The antibody Fv covered a largely helical face of the RelE toxin, from a gammaproteobacterial RelE/RelB toxin-antitoxin system. Aromatic and aliphatic side chains lay across this surface, with lysines and glutamates around them.

Target sequence: MYIFKSKWFSKWAEKECLTDHALQETIRELGEGLNDGELGGHVYKKRAAIQGQGKRGGFRTIVAFKVGDKSFFMFGFSKNQRDNIGKKELKTLKLMAKELLGYSDIQLKKAIESGELIEVINHE

Starting design: VH: QVQLEQSGAEVKKPGSSVKVSCKASGPGARLGYYSWVRQAPGQGLEWMGRILLLAGETNYAQKFQGRVTFTADKSTATSYMELRSLKSEDTAVYYCARAWLDFVYGLMDVWGLGTTVTVSS VL: DIVMTQSPLSLPVIPGEPASISCRSSQSVVDIYGENSLDWYLQKPGQSPQLLIYLADDRESGVPDRFSGSGSGTDFTLTISRVEAEDVGVYYCLQDIYDSPSTFGGGTKLEIK

Backbone model:
């Protein structure tokens, strides 16, 4: 299972101290069928766990996910900002998800090399 | 990395139209808003609008509403800006720029080299 | 459309000295996620614009750390801690609140004195 984050999600996650380990755990849970909302088009809302602050509030992530294939963290926000994603925003994320989930291995390699996508490294 | 190739310079008469193309290539070329920004000689940057490549959805600055049309060809990752009823004050360099498909943080992180449009009688 | 006002219009600077550029918006540019949707661009002579700062205070990749952004809501500042000859050009702020027309400020021309 390959895990990627968009350039924007990666910068947001760094700023919020959301680690690659927490992202890996988030994808493991999605693979077990745990999510905080199925939004359609292989798009899921999932809370990411926070180390050191416990489970309070946490971060919401919007993930393009297909079991046994690829996953892409596309967007994130904190509970303080919003409970859910808007309808127009979701439409845009579904278009993004369709494109990303359709990437070939060559397209993924090039996207990583350019910095448009960043791979979440599994060291476990 | 995404690269943007714009069509060549144009000389136009007042009252006519111009259509400038912006072909995007590279990873993520289809994942973007493509913005059009112009700059008249010796003047500042002026945002004209943007188009969401994958959906064709547009947003125009009020000044250009009714005079400009953006279109896109998803298969070639090419966006187009057509400006109608040209006047001499439309003489400018027209840039296209890609913003990553992020409706919260629309960054123009890649720019074309610009297309010079000269409107003269 | 949101009006963006930059000052000064022209900024002559001695190399090695600091520089500061102001940008004020006619209304708040804080988005629905609480982020300041205010970016800074540099246009060097004869070049296309390039992104320097986004979300008011985040540097784009490859931008030297002598560039920093600050401010919130309606009042924003770009600071160059030590101006170098390569920093010459016109600086523009841009508000880009998602789901509305974006607008540039009028520009600030930075020149070596």
């Amino acid at each position: 299972m390959y895990i990627f984050k968009s350039k924007w999600f990666s910068k947001w996650a760094e700023k919020e101290c959301l680690t690659d380990h927490a992202l890996q755990e988030t994808i493991r849970e999605l693979g077990e069928g745990l999510n905080d909302g199925e939004l359609g088009g292989h798009v899921y809302k999932k809370r990411a766990a926070i180390q050191g602050q416990g489970k309070r509030g946490g971060f919401r992530t919007i993930v393009a996910f297909k079991v046994g294939d690829k996953s892409f963290f596309m967007f994130g926000f904190s509970k303080n900002q919003r409970d859910n994603i808007g309808k127009k925003e979701l439409k845009t994320l579904k278009l993004m998800a369709k494109e990303l989930l359709g990437y070939s291995d060559i397209q993924l390699k090039k996207a990583i090399e350019s910095g448009e996508l960043i791979e979440v490294i599994n060291h476990e | 990395q995404v690269q943007l190739e714009q069509s060549g310079a144009e000389v136009k008469k007042p009252g006519s139209s111009v259509k400038v193309s912006c072909k995007a290539s590279g990873p993520g070329a289809r994942l973007g808003y493509y913005s059009w920004v112009r700059q008249a000689p010796g003047q500042g940057l002026e945002w004209m609008g943007r188009i969401l490549l994958l959906a064709g959805e547009t947003n125009y600055a009020q000044k250009f509403q009714g005079r400009v049309t953006f279109t896109a060809d998803k298969s070639t990752a090419t966006s187009y800006m057509e400006l109608r009823s040209l006047k001499s004050e439309d003489t400018a360099v027209y840039y296209c720029a890609r913003a990553w498909l992020d409706f919260v943080y629309g960054l123009m992180d890649v720019w074309g080299l610009g297309t010079t449009v000269t409107v003269s009688s | 459309d949101i009006v963006m006002t930059q000052s000064p219009l022209s900024l002559p600077v001695i190399p090695g000295e600091p520089a500061s550029i102001s940008c004020r918006s006619s209304q708040s540019v804080v988005d629905i996620y609480g982020e300041n949707s205010l970016d800074w661009y540099l246009q060097k002579p004869g070049q296309s614009p390039q992104l320097l700062i986004y979300l008011a205070d985040d540097r784009e990749s490859g931008v030297p750390d002598r560039f920093s952004g600050s401010g919130s809501g309606t009042d924003f500042t770009l600071t160059i801690s030590r101006v170098e000859a390569e920093d010459v050009g016109v600086y523009y702020c841009l508000q880009d609140i998602y789901d509305s027309p974006s607008t540039f400020g009028g520009g600030t021309k930075l020149e070596i004195k």

All structures and binding effects described here were computed, and none was measured. Binder residues carry H: for the heavy chain or L: for the light chain, and residues without a prefix belong to the target. Numbering runs sequentially along each chain.

At the start, CDR-H3 lay against W8 and a patch around F75, L93 and M96. CDR-H1 covered M96, E99 and L100, while the light chain approached K7, K15, R82 and K88.

The first design combined H:L52S, H:Y105M and H:L107Y, and it ranked lower than the start. H:M105 still rested on W8 as the tyrosine had, but H:Y107 gave up the leucine's contact with that ring and only grazed K7. In CDR-H2, shortening H:L52 removed a faint touch on T92 and L95. Reduced nonpolar coverage may have contributed, though the three effects could not be separated.

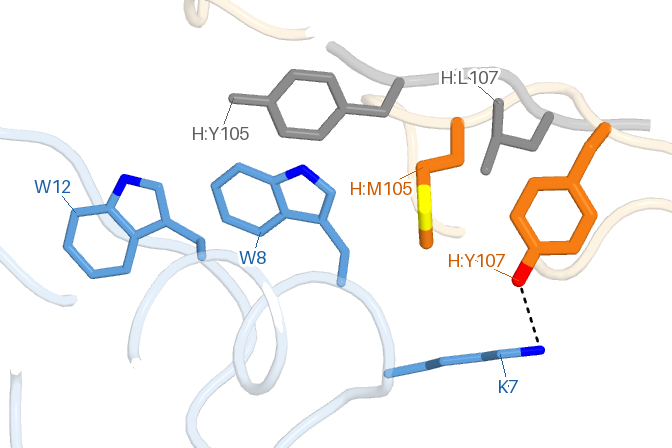
H:Y105M and H:L107Y are shown near K7, W8 and W12, with old side chains in gray, new ones in orange and target residues in blue. In every panel, a dashed line is a polar contact in that particular model; a bond that most other predictions lack is treated as absent in the text.

With H:D102S and H:L107P, both in CDR-H3, predicted affinity rose. Both original residues had lain against W8, whereas the serine only brushed W8 and M96 and the proline made no stable contact. H:V104 and L:Y33 now reached W8, while H:Y105 left it. Removing a carboxylate from beside an aromatic ring may have lowered the cost of shedding water, and proline may have steadied the loop. This design became the running best.

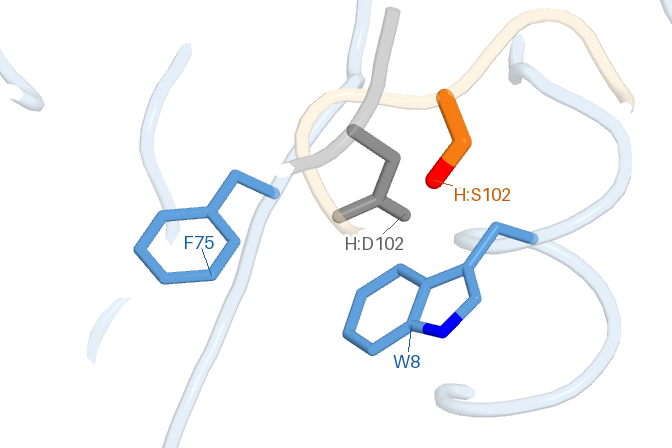
H:D102S is shown with target residues W8 and F75.

Adding H:G28T, H:W100F and L:I32S left the prediction about level. In CDR-H1, H:T28 packed against E116 and hydrogen bonded to it, and the glycine's backbone bond to Y103 passed to H:P27. H:F100 covered K7 and W8 as the tryptophan had. In CDR-L1, L:S32 replaced packing against R82 with a hydrogen bond. These polar gains may have been offset by H:V104 and L:Y33 leaving W8. The running best stayed as it was.

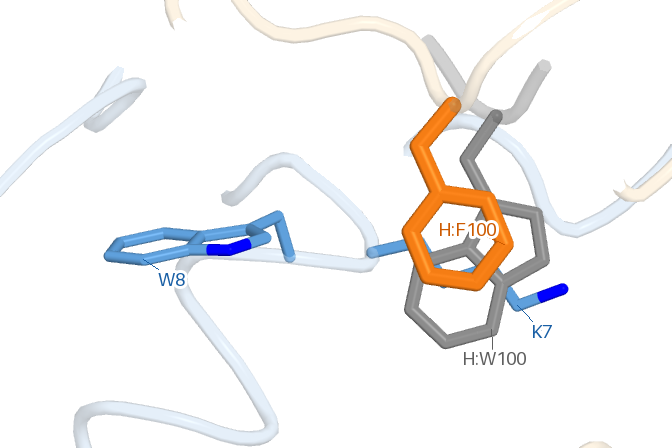
H:W100F is shown beside K7 and W8.

The CDR-H3 changes H:W100F, H:V104T and H:Y105I came out behind in the prediction. Here H:F100 lay against E116 instead of K7 and W8, and H:T104 kept the valine's contact with F75 but lost W8. L:Y33 also left W8, so uncovering that ring was a plausible cost. Neither residue at H:105 held a steady contact, so any effect there was probably indirect.

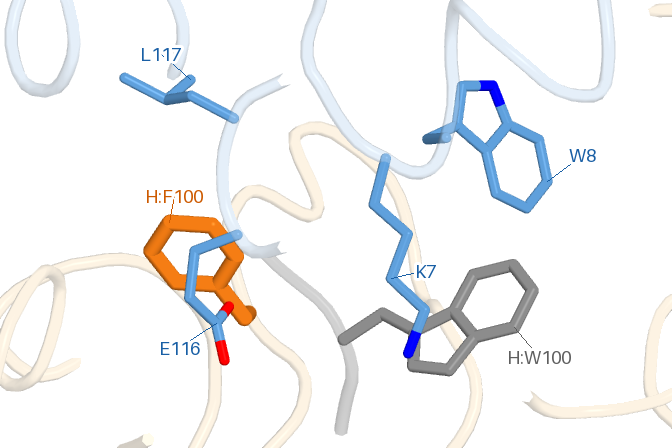
H:W100F is shown among K7, W8, E116 and L117.

Predicted affinity fell sharply with H:R30H, H:R98K and H:F103I. H:H30 stayed against E99 but lost the arginine's salt bridge, consistent with a shorter, mostly neutral side chain. H:K98 preserved the bridge to E116, and H:I103 met the same residues as the phenylalanine: F75, E89, T92, L93 and M96. The missing bridge and a lost hydrogen bond from L:Y98 to E89 were the visible costs, but they did not clearly account for so large a drop.

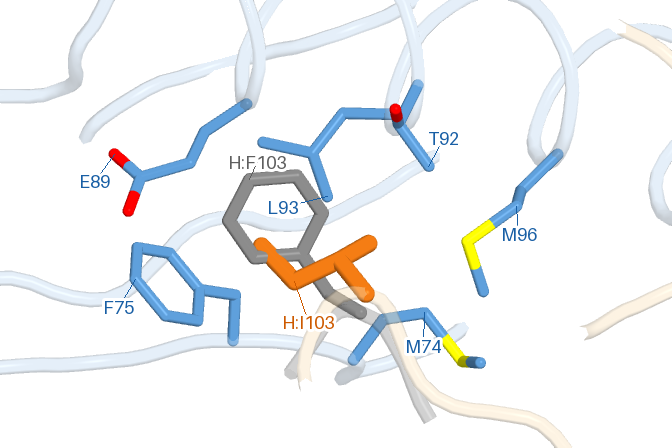
H:F103I is shown with M74, F75, E89, T92, L93 and M96.

The pair H:E57Q and H:W100Y was disfavored by the calculation. In CDR-H2, the glutamate had rested against positively charged K88, while the neutral glutamine merely skimmed T92. H:Y100 retained K7 and W8, but H:V104 and L:Y33 lost W8, and H:F103 lost T92. Either the removed charge or the thinner packing could have been responsible.

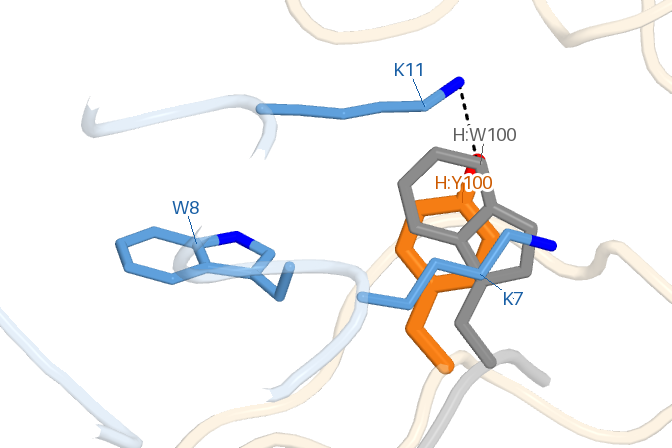
H:W100Y is shown next to K7, W8 and K11.

H:R30K with L:E60Y also ranked lower. H:K30 remained against E99 without forming a salt bridge, and L:Y60 in CDR-L2 hardly reached K7, which the glutamate had bridged. The design thus gave up charge pairs on both chains. Keeping the positive charge at H:30 did not preserve its bridge, perhaps because lysine lacks arginine's reach and broad hydrogen-bonding head.

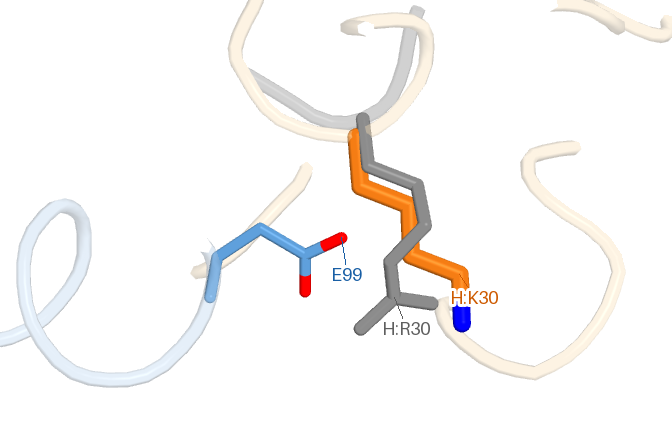
H:R30K is shown with target residue E99.

The combination of H:G28T, H:F103P and L:I32S came out ahead in the prediction. H:T28 and L:S32 again hydrogen bonded to E116 and R82. H:P103 kept F75, E89, T92 and L93 despite its smaller size, losing only M96, while H:Y33 gained T92 and H:W100 gained K11. The other two changes had given a level result alongside H:W100F, which suggested, without proving, that the proline mattered. Its rigid ring may have held CDR-H3 in a shape suited to the patch. All three changes entered the running best.

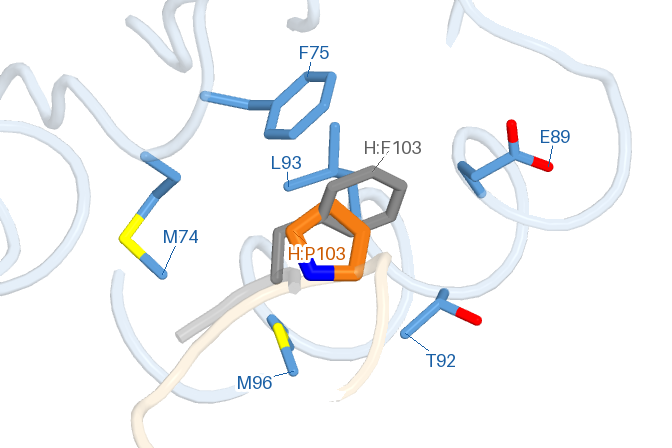
H:F103P is shown among M74, F75, E89, T92, L93 and M96.

On this background, H:W100F and H:V104T raised predicted affinity. H:F100 let go of K11 but kept K7 and W8, reached E116 and formed a backbone hydrogen bond with W8. H:T104 stayed on F75 and lost the valine's contact with E89. The same pair had fallen behind when accompanied by H:Y105I on the earlier background, where the phenylalanine missed W8. Its value therefore seemed to depend on the surrounding loop. Both changes were carried into the running best.

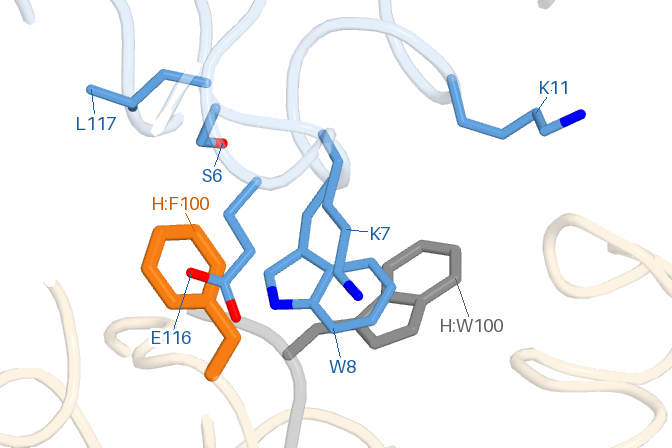
H:W100F is shown with S6, K7, W8, K11, E116 and L117.

The calculation strongly disfavored H:L31R with L:D58W. The leucine had sat against M96, E99 and L100. Arginine added a hydrogen bond to Y103, but it lost M96 and brought a charge to a largely nonpolar spot. In CDR-L2, L:W58 spread over K11, W12 and K15 at the expense of the aspartate's salt bridge to K15. Each change appeared to trade well-matched chemistry for bulk.

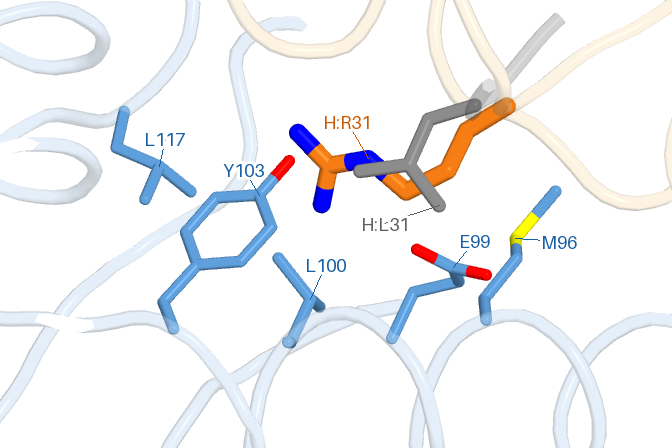
H:L31R is shown near M96, E99, L100, Y103 and L117.

A design carrying H:R30K, H:L31M and H:L52Q was expected to hurt binding. H:M31 kept all the leucine's partners, and H:Q52 turned a marginal touch into packing against T92. H:K30, however, lost the salt bridge and had little contact left with E99. That was the most evident cost, in line with the earlier replacements of this arginine.

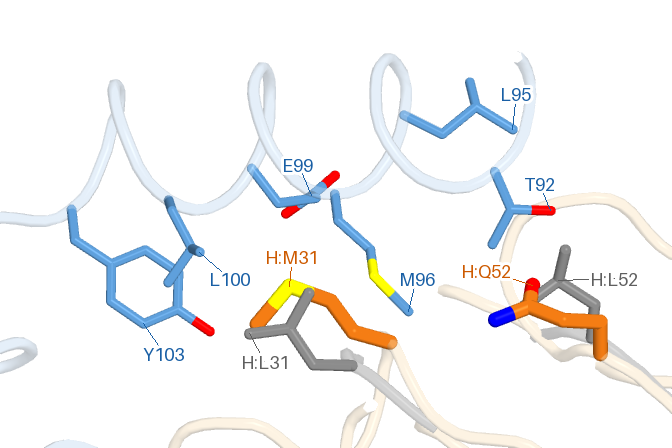
H:L31M and H:L52Q are shown with T92, L95, M96, E99, L100 and Y103.

Predicted affinity fell with H:R30Q, H:P103T and L:S32W. Neutral H:Q30 could not form the salt bridge and scarcely met E99. H:T103 kept F75, E89 and L93, although neighboring H:T104 lost F75. L:W32 exchanged the serine's hydrogen bond to R82 for a backbone bond with N80, and L:Y33 left R82 as well. The loss may have been shared among these sites.

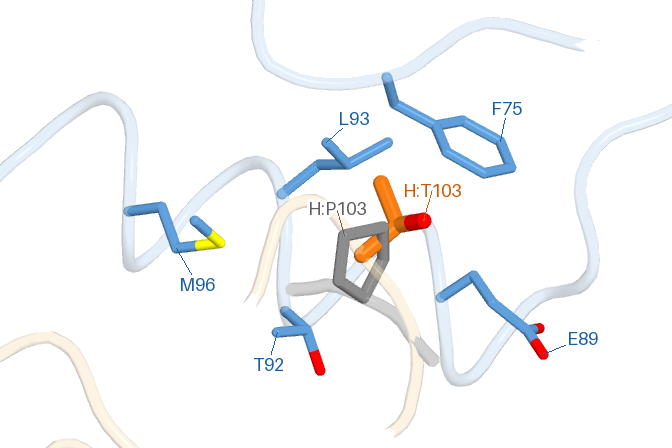
H:P103T is shown beside F75, E89, T92, L93 and M96.

H:P27K, H:L31G and L:Y98N together ranked far lower. H:K27 lost the proline's packing on K110 and its backbone bond to Y103, and it placed a positive charge near the target lysine. H:G31, with no side chain, retained only a trace of contact with M96. In CDR-L3, L:N98 hydrogen bonded to E89 where the tyrosine had packed against it. Loosening CDR-H1 at both positions probably explained much of the drop.

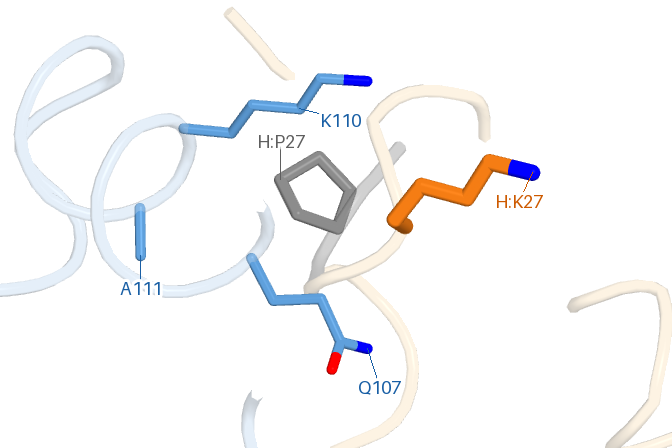
H:P27K is shown near Q107, K110 and A111.

The design with H:P27I and H:P103E came out behind in the prediction. H:I27 preserved the proline's contacts and added packing on Y103 and Q107. H:E103 kept F75 but lost E89 and L93, while H:F100 and H:D109 lost K7 and H:T104 lost F75. A carboxylate in a nonpolar patch beside acidic E89 was the likelier culprit, although neither change was tried alone.

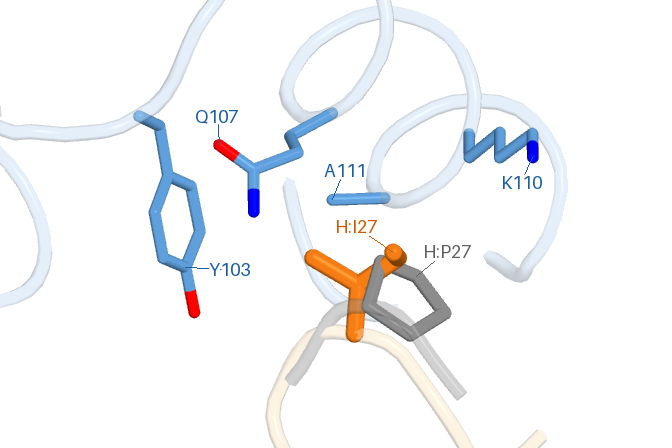
H:P27I is shown with Y103, Q107, K110 and A111.

The best design overall carried H:G28T, H:W100F, H:D102S, H:F103P, H:V104T, H:L107P and L:I32S. It ranked far higher than the start, and its interface was modelled with confidence.

Final design: VH: QVQLEQSGAEVKKPGSSVKVSCKASGPTARLGYYSWVRQAPGQGLEWMGRILLLAGETNYAQKFQGRVTFTADKSTATSYMELRSLKSEDTAVYYCARAFLSPTYGPMDVWGLGTTVTVSS VL: DIVMTQSPLSLPVIPGEPASISCRSSQSVVDSYGENSLDWYLQKPGQSPQLLIYLADDRESGVPDRFSGSGSGTDFTLTISRVEAEDVGVYYCLQDIYDSPSTFGGGTKLEIK

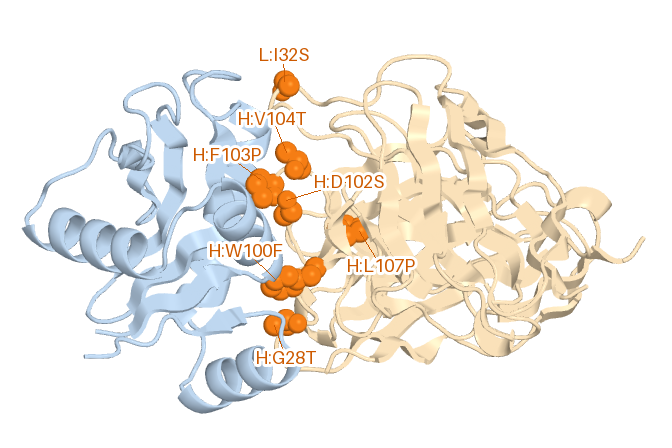
The whole final complex is shown with the target in pale blue, the binder in pale orange and side chains that differ from the start as orange spheres.

Taken together, the predictions favored close, mostly nonpolar packing in the middle of this site: phenylalanine at H:100 against W8, proline at H:103 against F75 and L93, and leucine at H:31 against M96 and L100. H:L101 on T92 and M96 and L:Y33 on F75 and F77 completed that core, though neither was varied. The favored CDR-H3 also held serine at H:102, threonine at H:104 and proline at H:107. Because changes always came in groups, these preferences were best supported as a combination.

At the rim, the predictions favored complementary charges, most consistently arginine at H:30 facing E99, since every design that replaced it lost the salt bridge and ranked lower. The best design also paired H:R98 with E116, and acidic L:D58, L:E60 and L:D99 with K15, K7 and K88. Small hydroxyl side chains at H:28 and L:32 fitted beside E116 and R82, without a separate gain being shown. The calculation disfavored designs that put a charge at H:27, H:31 or H:103, removed the H:31 side chain, or traded a salt-bridging acid in CDR-L2 for an aromatic ring.